Editing a minibinder against a Lysobacter transposase

The target was the putative transposase of the IS4/5 family from Lysobacter sp. yr284.

Target sequence: MHRPIQMHGPLERQAEPRAAARTGADDEAGFVRLGDQEWAQFVEVARTVIHLRPAEEDNTRRFVEAVLTVMSGRRFWAQLPSERFGKWYLHHHRNLRWLERGVWLALAQREAFGSERSRQMIGFVERQRASLQRQRARRRARLLSKDG

Starting binder sequence: MSEIEKKMKAAAKIHKILEKKLGSAKEVKAFLKNPHKENPDLLKEVRKIIKENDMDFEDLMDQIFGPPQ

Folding the sequences together gives this model.
């Protein structure tokens, strides 16, 4: 299937433009920011599933904000501003392990960020895992067509 | 560095090439929606890079945009 990603995503979805418009910084930047208490709640749950190194706390918080921004539909991966997040593909790649370890599902089951984000997390995991499965299937098909 | 990370770097490289040649995110999206019609020579360049990295065009779209909502 060669369809592009929905071009009417963040600009047309109910979740992002109206909520972002209530704060000028969020509206201009269009990305998720975690407050200290939200971050503490995240850490409490996530560390039951994956190691979180204290020396890397700022980098991990930035990574989580990047994923939540994509998860919310505010931006797709390549739209993450490099000034704030650096190389977007590093966050995309790091998230593969978080998907494998079930970090987002653990957060969603315990509702650490509230019910709306829990639903976003579940949907995000389902879409990402299905995408990875399709990528693997396409690769297998390409290898078989070469006949060695 | 994993094989998947190498593919993501290739997608990022392609995305930079598209931004540079097409000038805006809007034009990049238009090209990716219908590359045959928009710029067949650029599509050939893109296909060469994705084939070199054991990808196809759908893999590229998944890396740049993520899966559809």
């Amino acid at each position: 299937m060669h369809r592009p990603i929905q071009m009417h995503g963040p600009l047309e979805r109910q979740a992002e433009p109206r909520a972002a418009a209530r704060t000028g910084a969020d509206d201009e930047a269009g990305f998720v920011r975690l407050g200290d208490q939200e971050w503490a709640q995240f850490v409490e749950v996530a560390r039951t599933v994956i190691h979180l190194r204290p020396a890397e706390e700022d980098n991990t918080r930035r990574f989580v904000e990047a994923v939540l921004t994509v998860m919310s539909g505010r931006r797709f991966w390549a739209q993450l501003p490099s000034e704030r997040f650096g190389k977007w593909y590093l966050h995309h790649h790091r998230n593969l392990r978080w998907l494998e370890r079930g970090v987002w599902l653990a957060l969603a089951q315990r509702e650490a960020f509230g019910s709306e984000r829990s639903r976003q997390m579940i949907g995000f995991v389902e879409r990402q895992r299905a995408s990875l499965q399709r990528q693997r299937a396409r690769r297998r098909a390409r290898l078989l067509s070469k006949d060695g | 560095m994993s094989e998947i990370e190498k593919k993501m770097k290739a997608a990022a490289k392609i995305h930079k090439i598209l931004e540079k040649k097409l000038g805006s995110a809007k034009e990049v999206k238009a090209f990716l929606k219908n590359p045959h019609k928009e710029n067949p020579d650029l599509l050939k360049e893109v296909r060469k890079i994705i084939k070199e990295n054991d990808m196809d065009f759908e893999d590229l779209m998944d890396q740049i945009f993520g899966p559809p909502q």

Every structure and every effect on binding described here was a computed estimate, and none was measured.

1. We began with two binder edits, D59K and P67V. Asp59, in helix 4, had formed salt bridges with the target's Arg138 and Arg142, while Pro67, in the tail, had rested on target residues Arg127, Gln128 and Ser131. The variant was a far poorer predicted binder than the starting design, which remained the current lead. It could not be placed reliably on the target. A lysine facing arginines probably turned attraction into repulsion, although losing the proline may also have mattered.

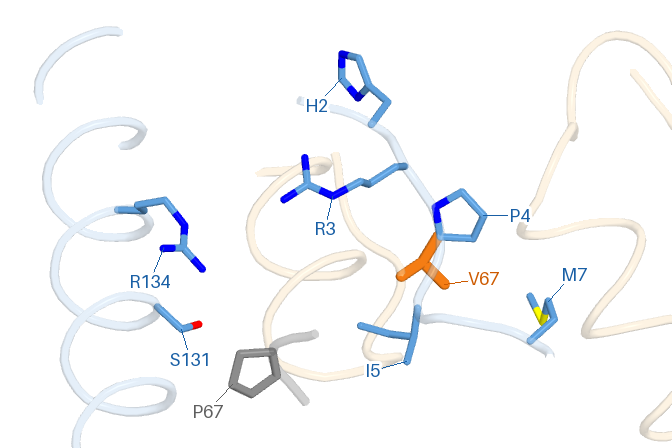
P67V is overlaid on the earlier pose near target residues Pro4, Ile5, Ser131 and Arg134, with the old side chain gray, the new one orange and the target's residues blue. Dashes in these pictures mark polar contacts in a single prediction; the discussion ignores those that don't recur across predictions.

2. Next came A12M and E58D. Ala12, in binder helix 1, had sat against the target's Trp88 and Tyr89, and Glu58, in helix 4, had lain along target Arg138 and paired with its charge. This gave a poorer predicted binder, with no dependable pose to inspect. Methionine may have crowded the aromatic rings, or the shorter aspartate may have reached the arginine less well.

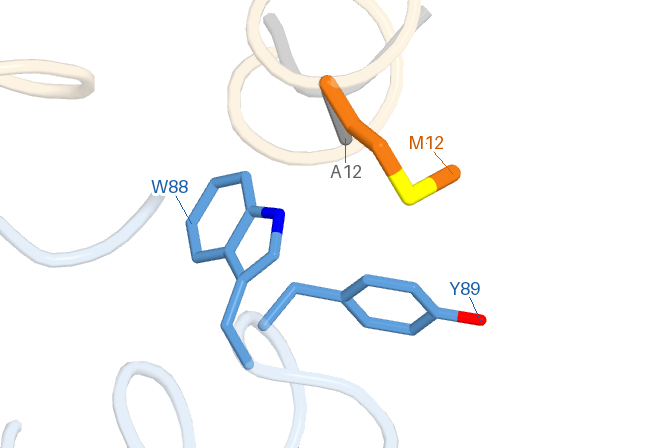
A12M is shown beside the target's Trp88 and Tyr89.

3. This round combined M8V with F57N. In binder helix 1, Met8 had touched the target's His92, His93 and Leu96, whereas Phe57 in helix 4 had no consistent partner on the target. The pair made a poorer predicted binder. Val8 kept the histidines but missed Leu96, and Asn57 found no partner either. The binder shifted, picking up contacts elsewhere while its Ala12 left target Trp88 and its Asp59 left target Arg142. Valine's short reach could have been responsible, as could a disturbance of the binder's own fold at position 57.

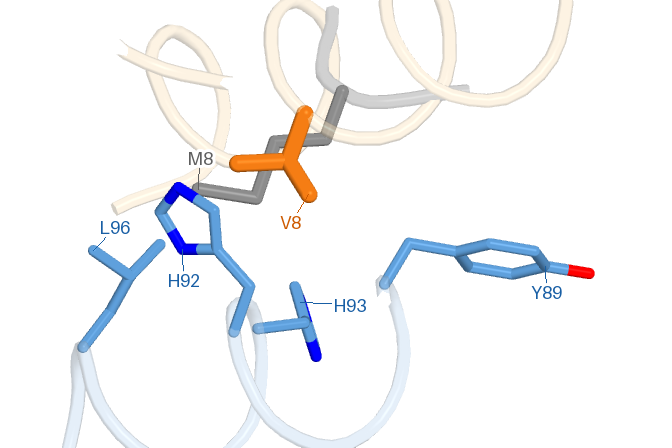
M8V appears among target residues Tyr89, His92, His93 and Leu96.

4. E58Y, on its own, replaced the binder glutamate that paired with target Arg138. The result was a poorer predicted binder than the current lead. Tyr58 still leaned on the arginine, but the salt bridge was gone, as was the hydrogen bond from binder Gln69 to target Arg127. A bulky neutral ring seemed to suit this charged spot less well than a flexible acid.

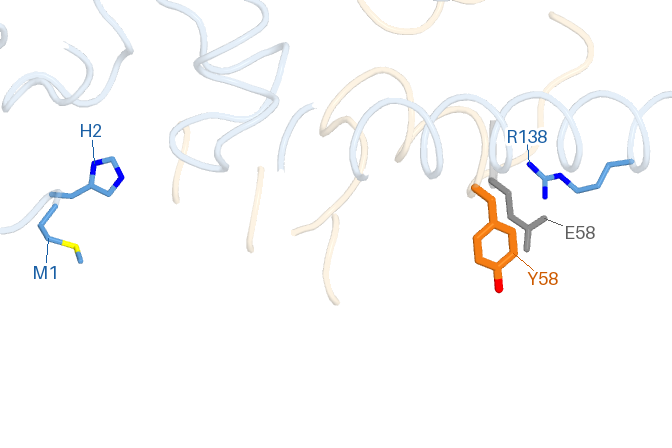
E58Y is drawn with the target's Met1, His2 and Arg138.

5. E3K and K9R both fell in binder helix 1, where Glu3 had formed a salt bridge with target Arg139 and Lys9 had lain against target Tyr89. Predicted binding was about the same, and neither edit was kept. Arg9 preserved the tyrosine contact, Lys3 had no lasting partner, and binder Gln69 lost its hydrogen bond. The Glu3 salt bridge therefore looked dispensable.

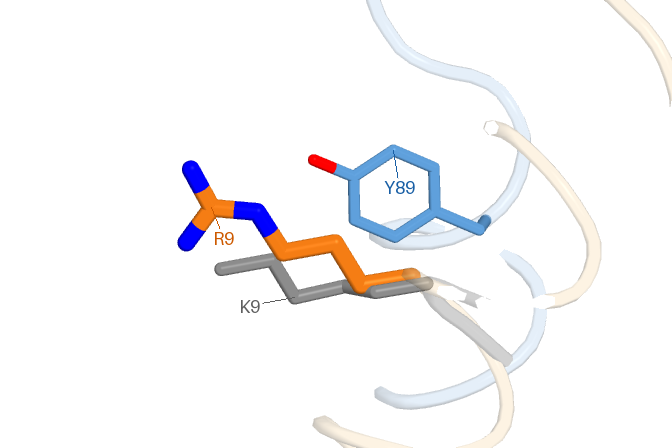
K9R is shown next to the target's Tyr89.

6. At the binder's other end came F65I and P67T. Phe65, in helix 4, had touched the target's Ile5 and Phe76, and Pro67 had met its Arg127, Gln128 and Ser131. The variant was a comparable predicted binder, so the current lead stayed. Ile65 retained only Phe76, while Thr67 touched Arg127 and hydrogen-bonded to Gln128. Elsewhere, binder Ala25 reached target Phe76 and Gln79, but helix 1 let go of target Leu96. Gains and losses may simply have cancelled.

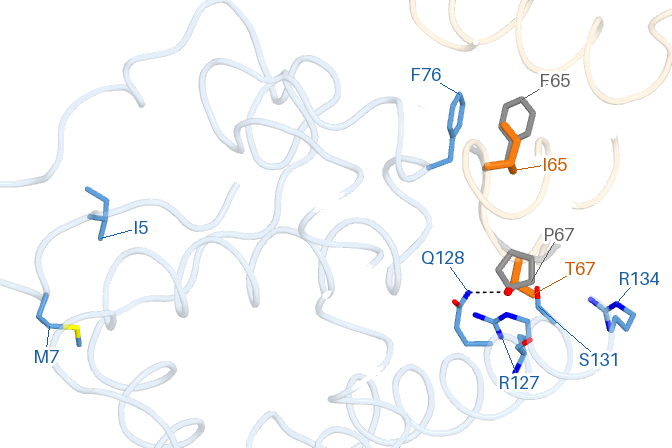
P67T and F65I appear with target residues including Ile5, Phe76, Arg127 and Gln128.

7. The single edit K7M changed a lysine in binder helix 1 that had sat close to the like charges of target Arg139 and Arg142. A far poorer predicted binder emerged, and its position on the target was uncertain. The contacts did not explain this, since removing a repulsion would ordinarily be expected to help.

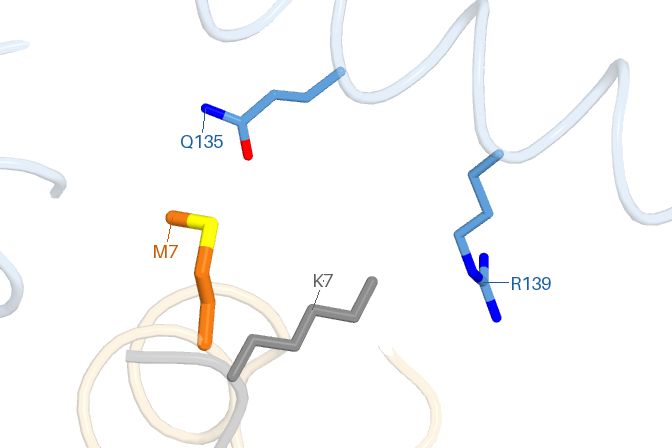
K7M is overlaid on the earlier pose beside the target's Gln135 and Arg139.

8. Q63I altered binder helix 4, where Gln63 had made a hydrogen bond to target Gln135 and a backbone hydrogen bond to target His92. This was a far better predicted binder, and it became the current lead. Ile63 kept the backbone bond and now nestled against the target's Trp88 and His92. Binder Ile4 also reached target His93, and binder Pro67 traded target Ser131 for Phe124. Covering aromatic rings with a branched hydrophobic side chain apparently outweighed the lost polar contacts, which included the binder's Glu58 salt bridge and Gln69 hydrogen bond.

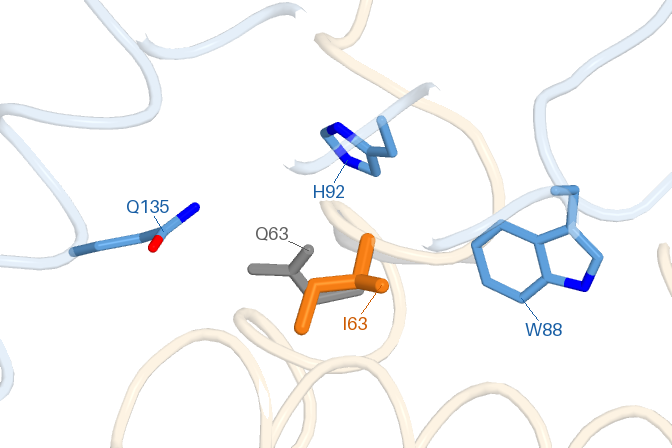
Q63I is shown with the target's Trp88, His92 and Gln135.

9. With Ile63 in place, this round introduced H15Y and D62E. His15, in binder helix 1, had touched target Ala78. Asp62, in helix 4, had hydrogen-bonded to the target's Ser131 and Gln135 and formed a salt bridge with its Arg138. Together the edits produced a far better predicted binder, and both were carried forward in the current lead. Tyr15 extended to target Phe76 while keeping Ala78, and Glu62 held the same partners as the aspartate. Added aromatic packing was a plausible reason, but the longer acid may also have reached its partners more comfortably, and neither edit was tested alone.

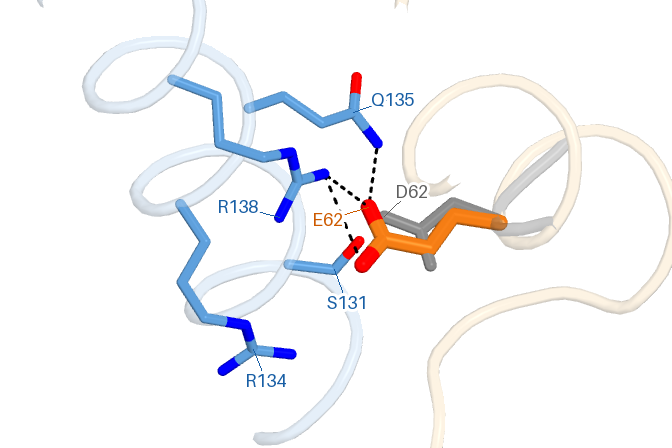
D62E appears among target residues Ser131, Arg134, Gln135 and Arg138.

10. I4T and M8H followed in binder helix 1. Ile4 had touched target His93, and Met8 had spanned the target's His92, His93 and Leu96. As a predicted binder the variant was about level with the current lead, and it was not adopted. Thr4 and His8 kept the same partners, which suggested that this patch could accept more polar side chains.

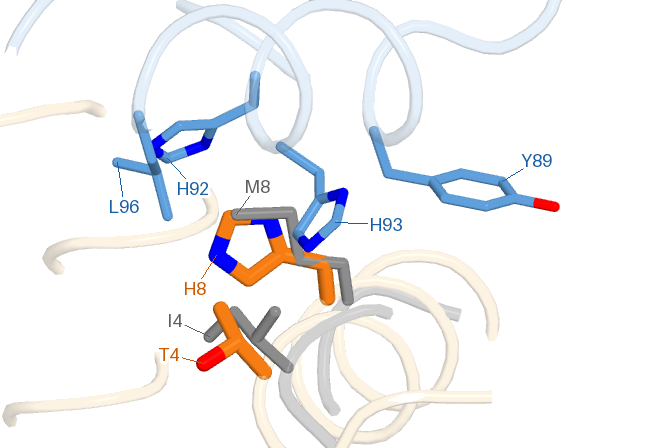
M8H and I4T are drawn with the target's Tyr89, His92, His93 and Leu96.

11. The next pair was I4L and M55W. Binder Ile4 had rested on target His93, while Met55, in a binder loop, had only grazed target Arg142. These edits yielded a poorer predicted binder. Leu4 and Trp55 made much the same contacts as before. Binder Ser2 gained a hydrogen bond to target His93, but binder Ile63 lost its packing against target His92. That loosening may have been the cost, though it could not be assigned to either edit.

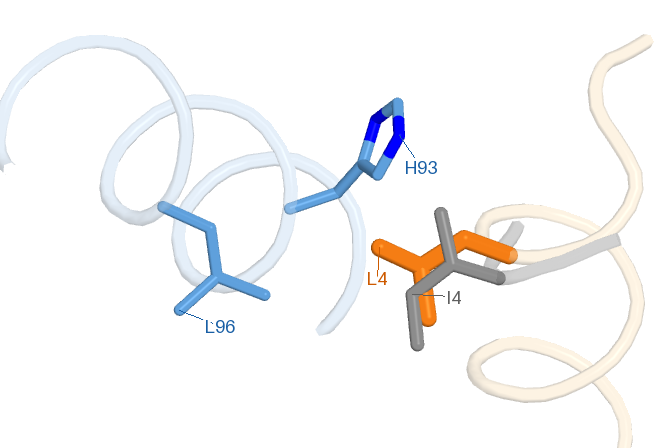
I4L is shown beside the target's His93 and Leu96.

12. A12Q and P67D changed the binder alanine facing target Trp88 and Tyr89, and the tail proline lying on target Phe124, Arg127 and Gln128. Compared with the current lead, this was a poorer predicted binder. Gln12 still met both rings, but Asp67 only brushed Arg127 and Gln128, and despite some new contacts elsewhere, binder Ile63 stopped packing against target His92. Weaker tail packing or crowding at position 12 could each have accounted for it.

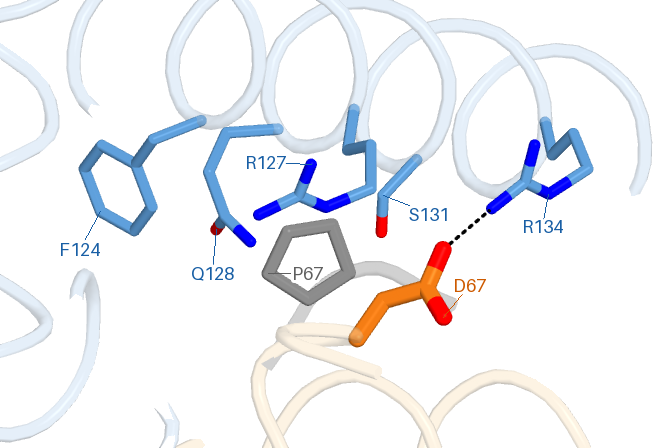
P67D appears with target residues Phe124, Arg127, Gln128, Ser131 and Arg134.

13. M8F put an aromatic ring where the binder's methionine had touched target His92, His93 and Leu96. The variant was neither a clearly better nor a clearly poorer predicted binder, and Met8 stayed. Phe8 kept those contacts and added target Tyr89. There seemed to be room for a larger residue here, with little to gain from it.

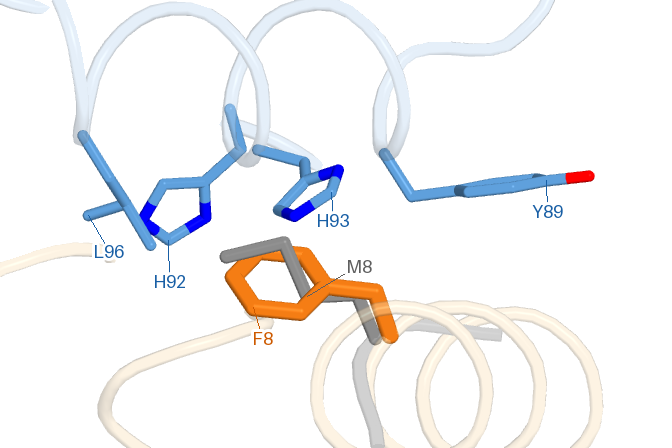
M8F is shown among the target's Tyr89, His92, His93 and Leu96.

14. This round paired I4V with D54N. Binder Ile4 had contacted target His93. Asp54, in the loop before helix 4, had formed salt bridges with target Arg139 and Arg142, plus a backbone hydrogen bond to the latter. Predicted binding hardly moved, and the current lead was retained. Val4 still met His93, whereas Asn54 made only glancing contact with Arg142. Perhaps the binder's neighbouring acids were enough to satisfy the arginines.

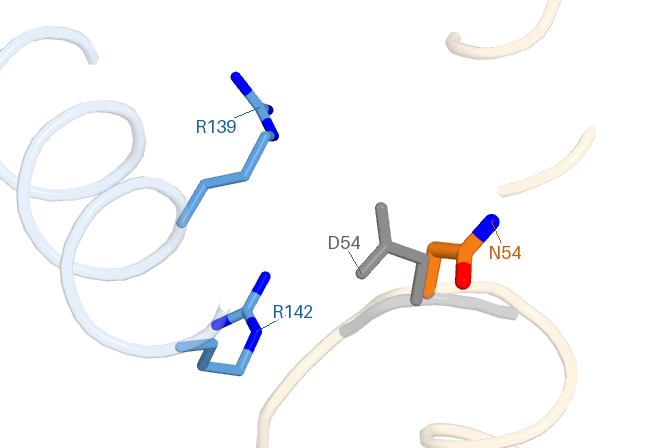
D54N is drawn beside the target's Arg139 and Arg142.

15. Y15T and F65P replaced two binder aromatics, in helices 1 and 4. Both had pressed against target Phe76, and Tyr15 had also touched target Ala78. What resulted was a far poorer predicted binder, for which no trustworthy arrangement on the target emerged. Stripping both rings from around Phe76 probably removed important packing, and proline may also have distorted the end of helix 4.

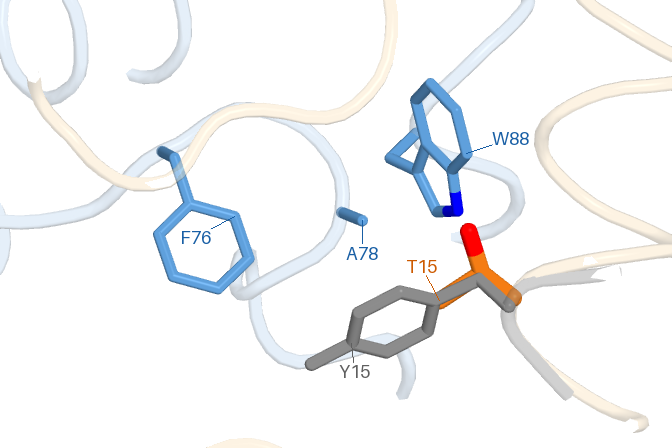
Y15T is overlaid on the earlier pose with the target's Phe76, Ala78 and Trp88.

16. K7R revisited the lysine in binder helix 1 that lay near target Arg139. It gave a roughly equivalent predicted binder and was not kept. Arg7 remained beside that like charge and now also lay against its side chain. Taken with K7M, this suggested that position 7 favored a positive residue, possibly for reasons within the binder itself.

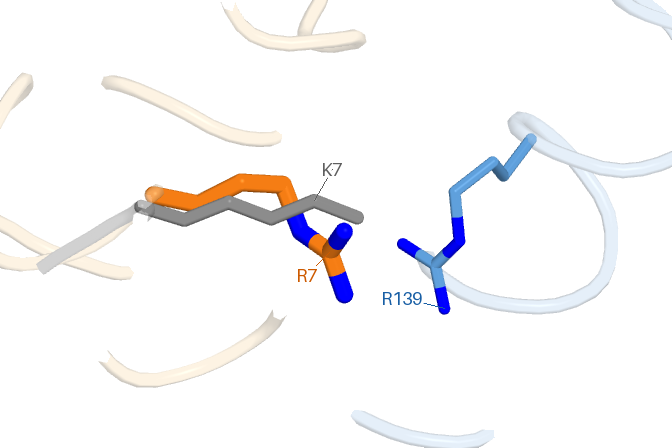
K7R is shown next to the target's Arg139.

The best design overall came from round 9. It carried H15Y, D62E and Q63I, had a confidently modelled interface, and was a far better predicted binder than the start.

Final binder sequence: MSEIEKKMKAAAKIYKILEKKLGSAKEVKAFLKNPHKENPDLLKEVRKIIKENDMDFEDLMEIIFGPPQ

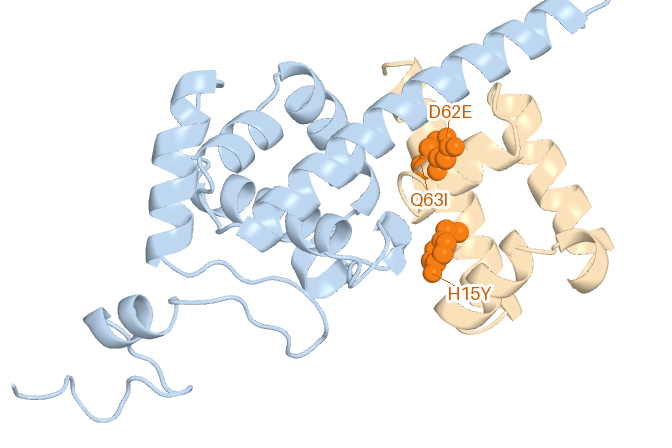
The whole final complex is shown with the target pale blue, the binder pale orange and the side chains changed by H15Y, D62E and Q63I as orange spheres.

So what did this target want from a binder? The predictions favored hydrophobic cover for its aromatic rings. The clearest case was binder Ile63 against target Trp88 and His92. Beside it, binder Tyr15, Ile64 and Phe65 gathered around target Phe76, and Ile64 made backbone hydrogen bonds with target Trp77 and Ala78. The predictions also favored acids facing target Arg138 and Arg142, supplied by binder Asp56, Glu58, Asp59 and Glu62, although Asp56, like Ile64, was never varied. The acids at binder positions 3 and 54 seemed to matter less.

Along binder helix 1, the predictions favored a positive residue at 7, a side chain at 8 long enough to reach target Leu96, and probably a small one at 12. In the tail, proline or threonine appeared acceptable at 67. The clearest things to avoid were methionine at 7 and tyrosine at 58. Paired edits also cautioned, less directly, against a positive charge at 59, an acid at 67, and losing the rings at 15 and 65 together.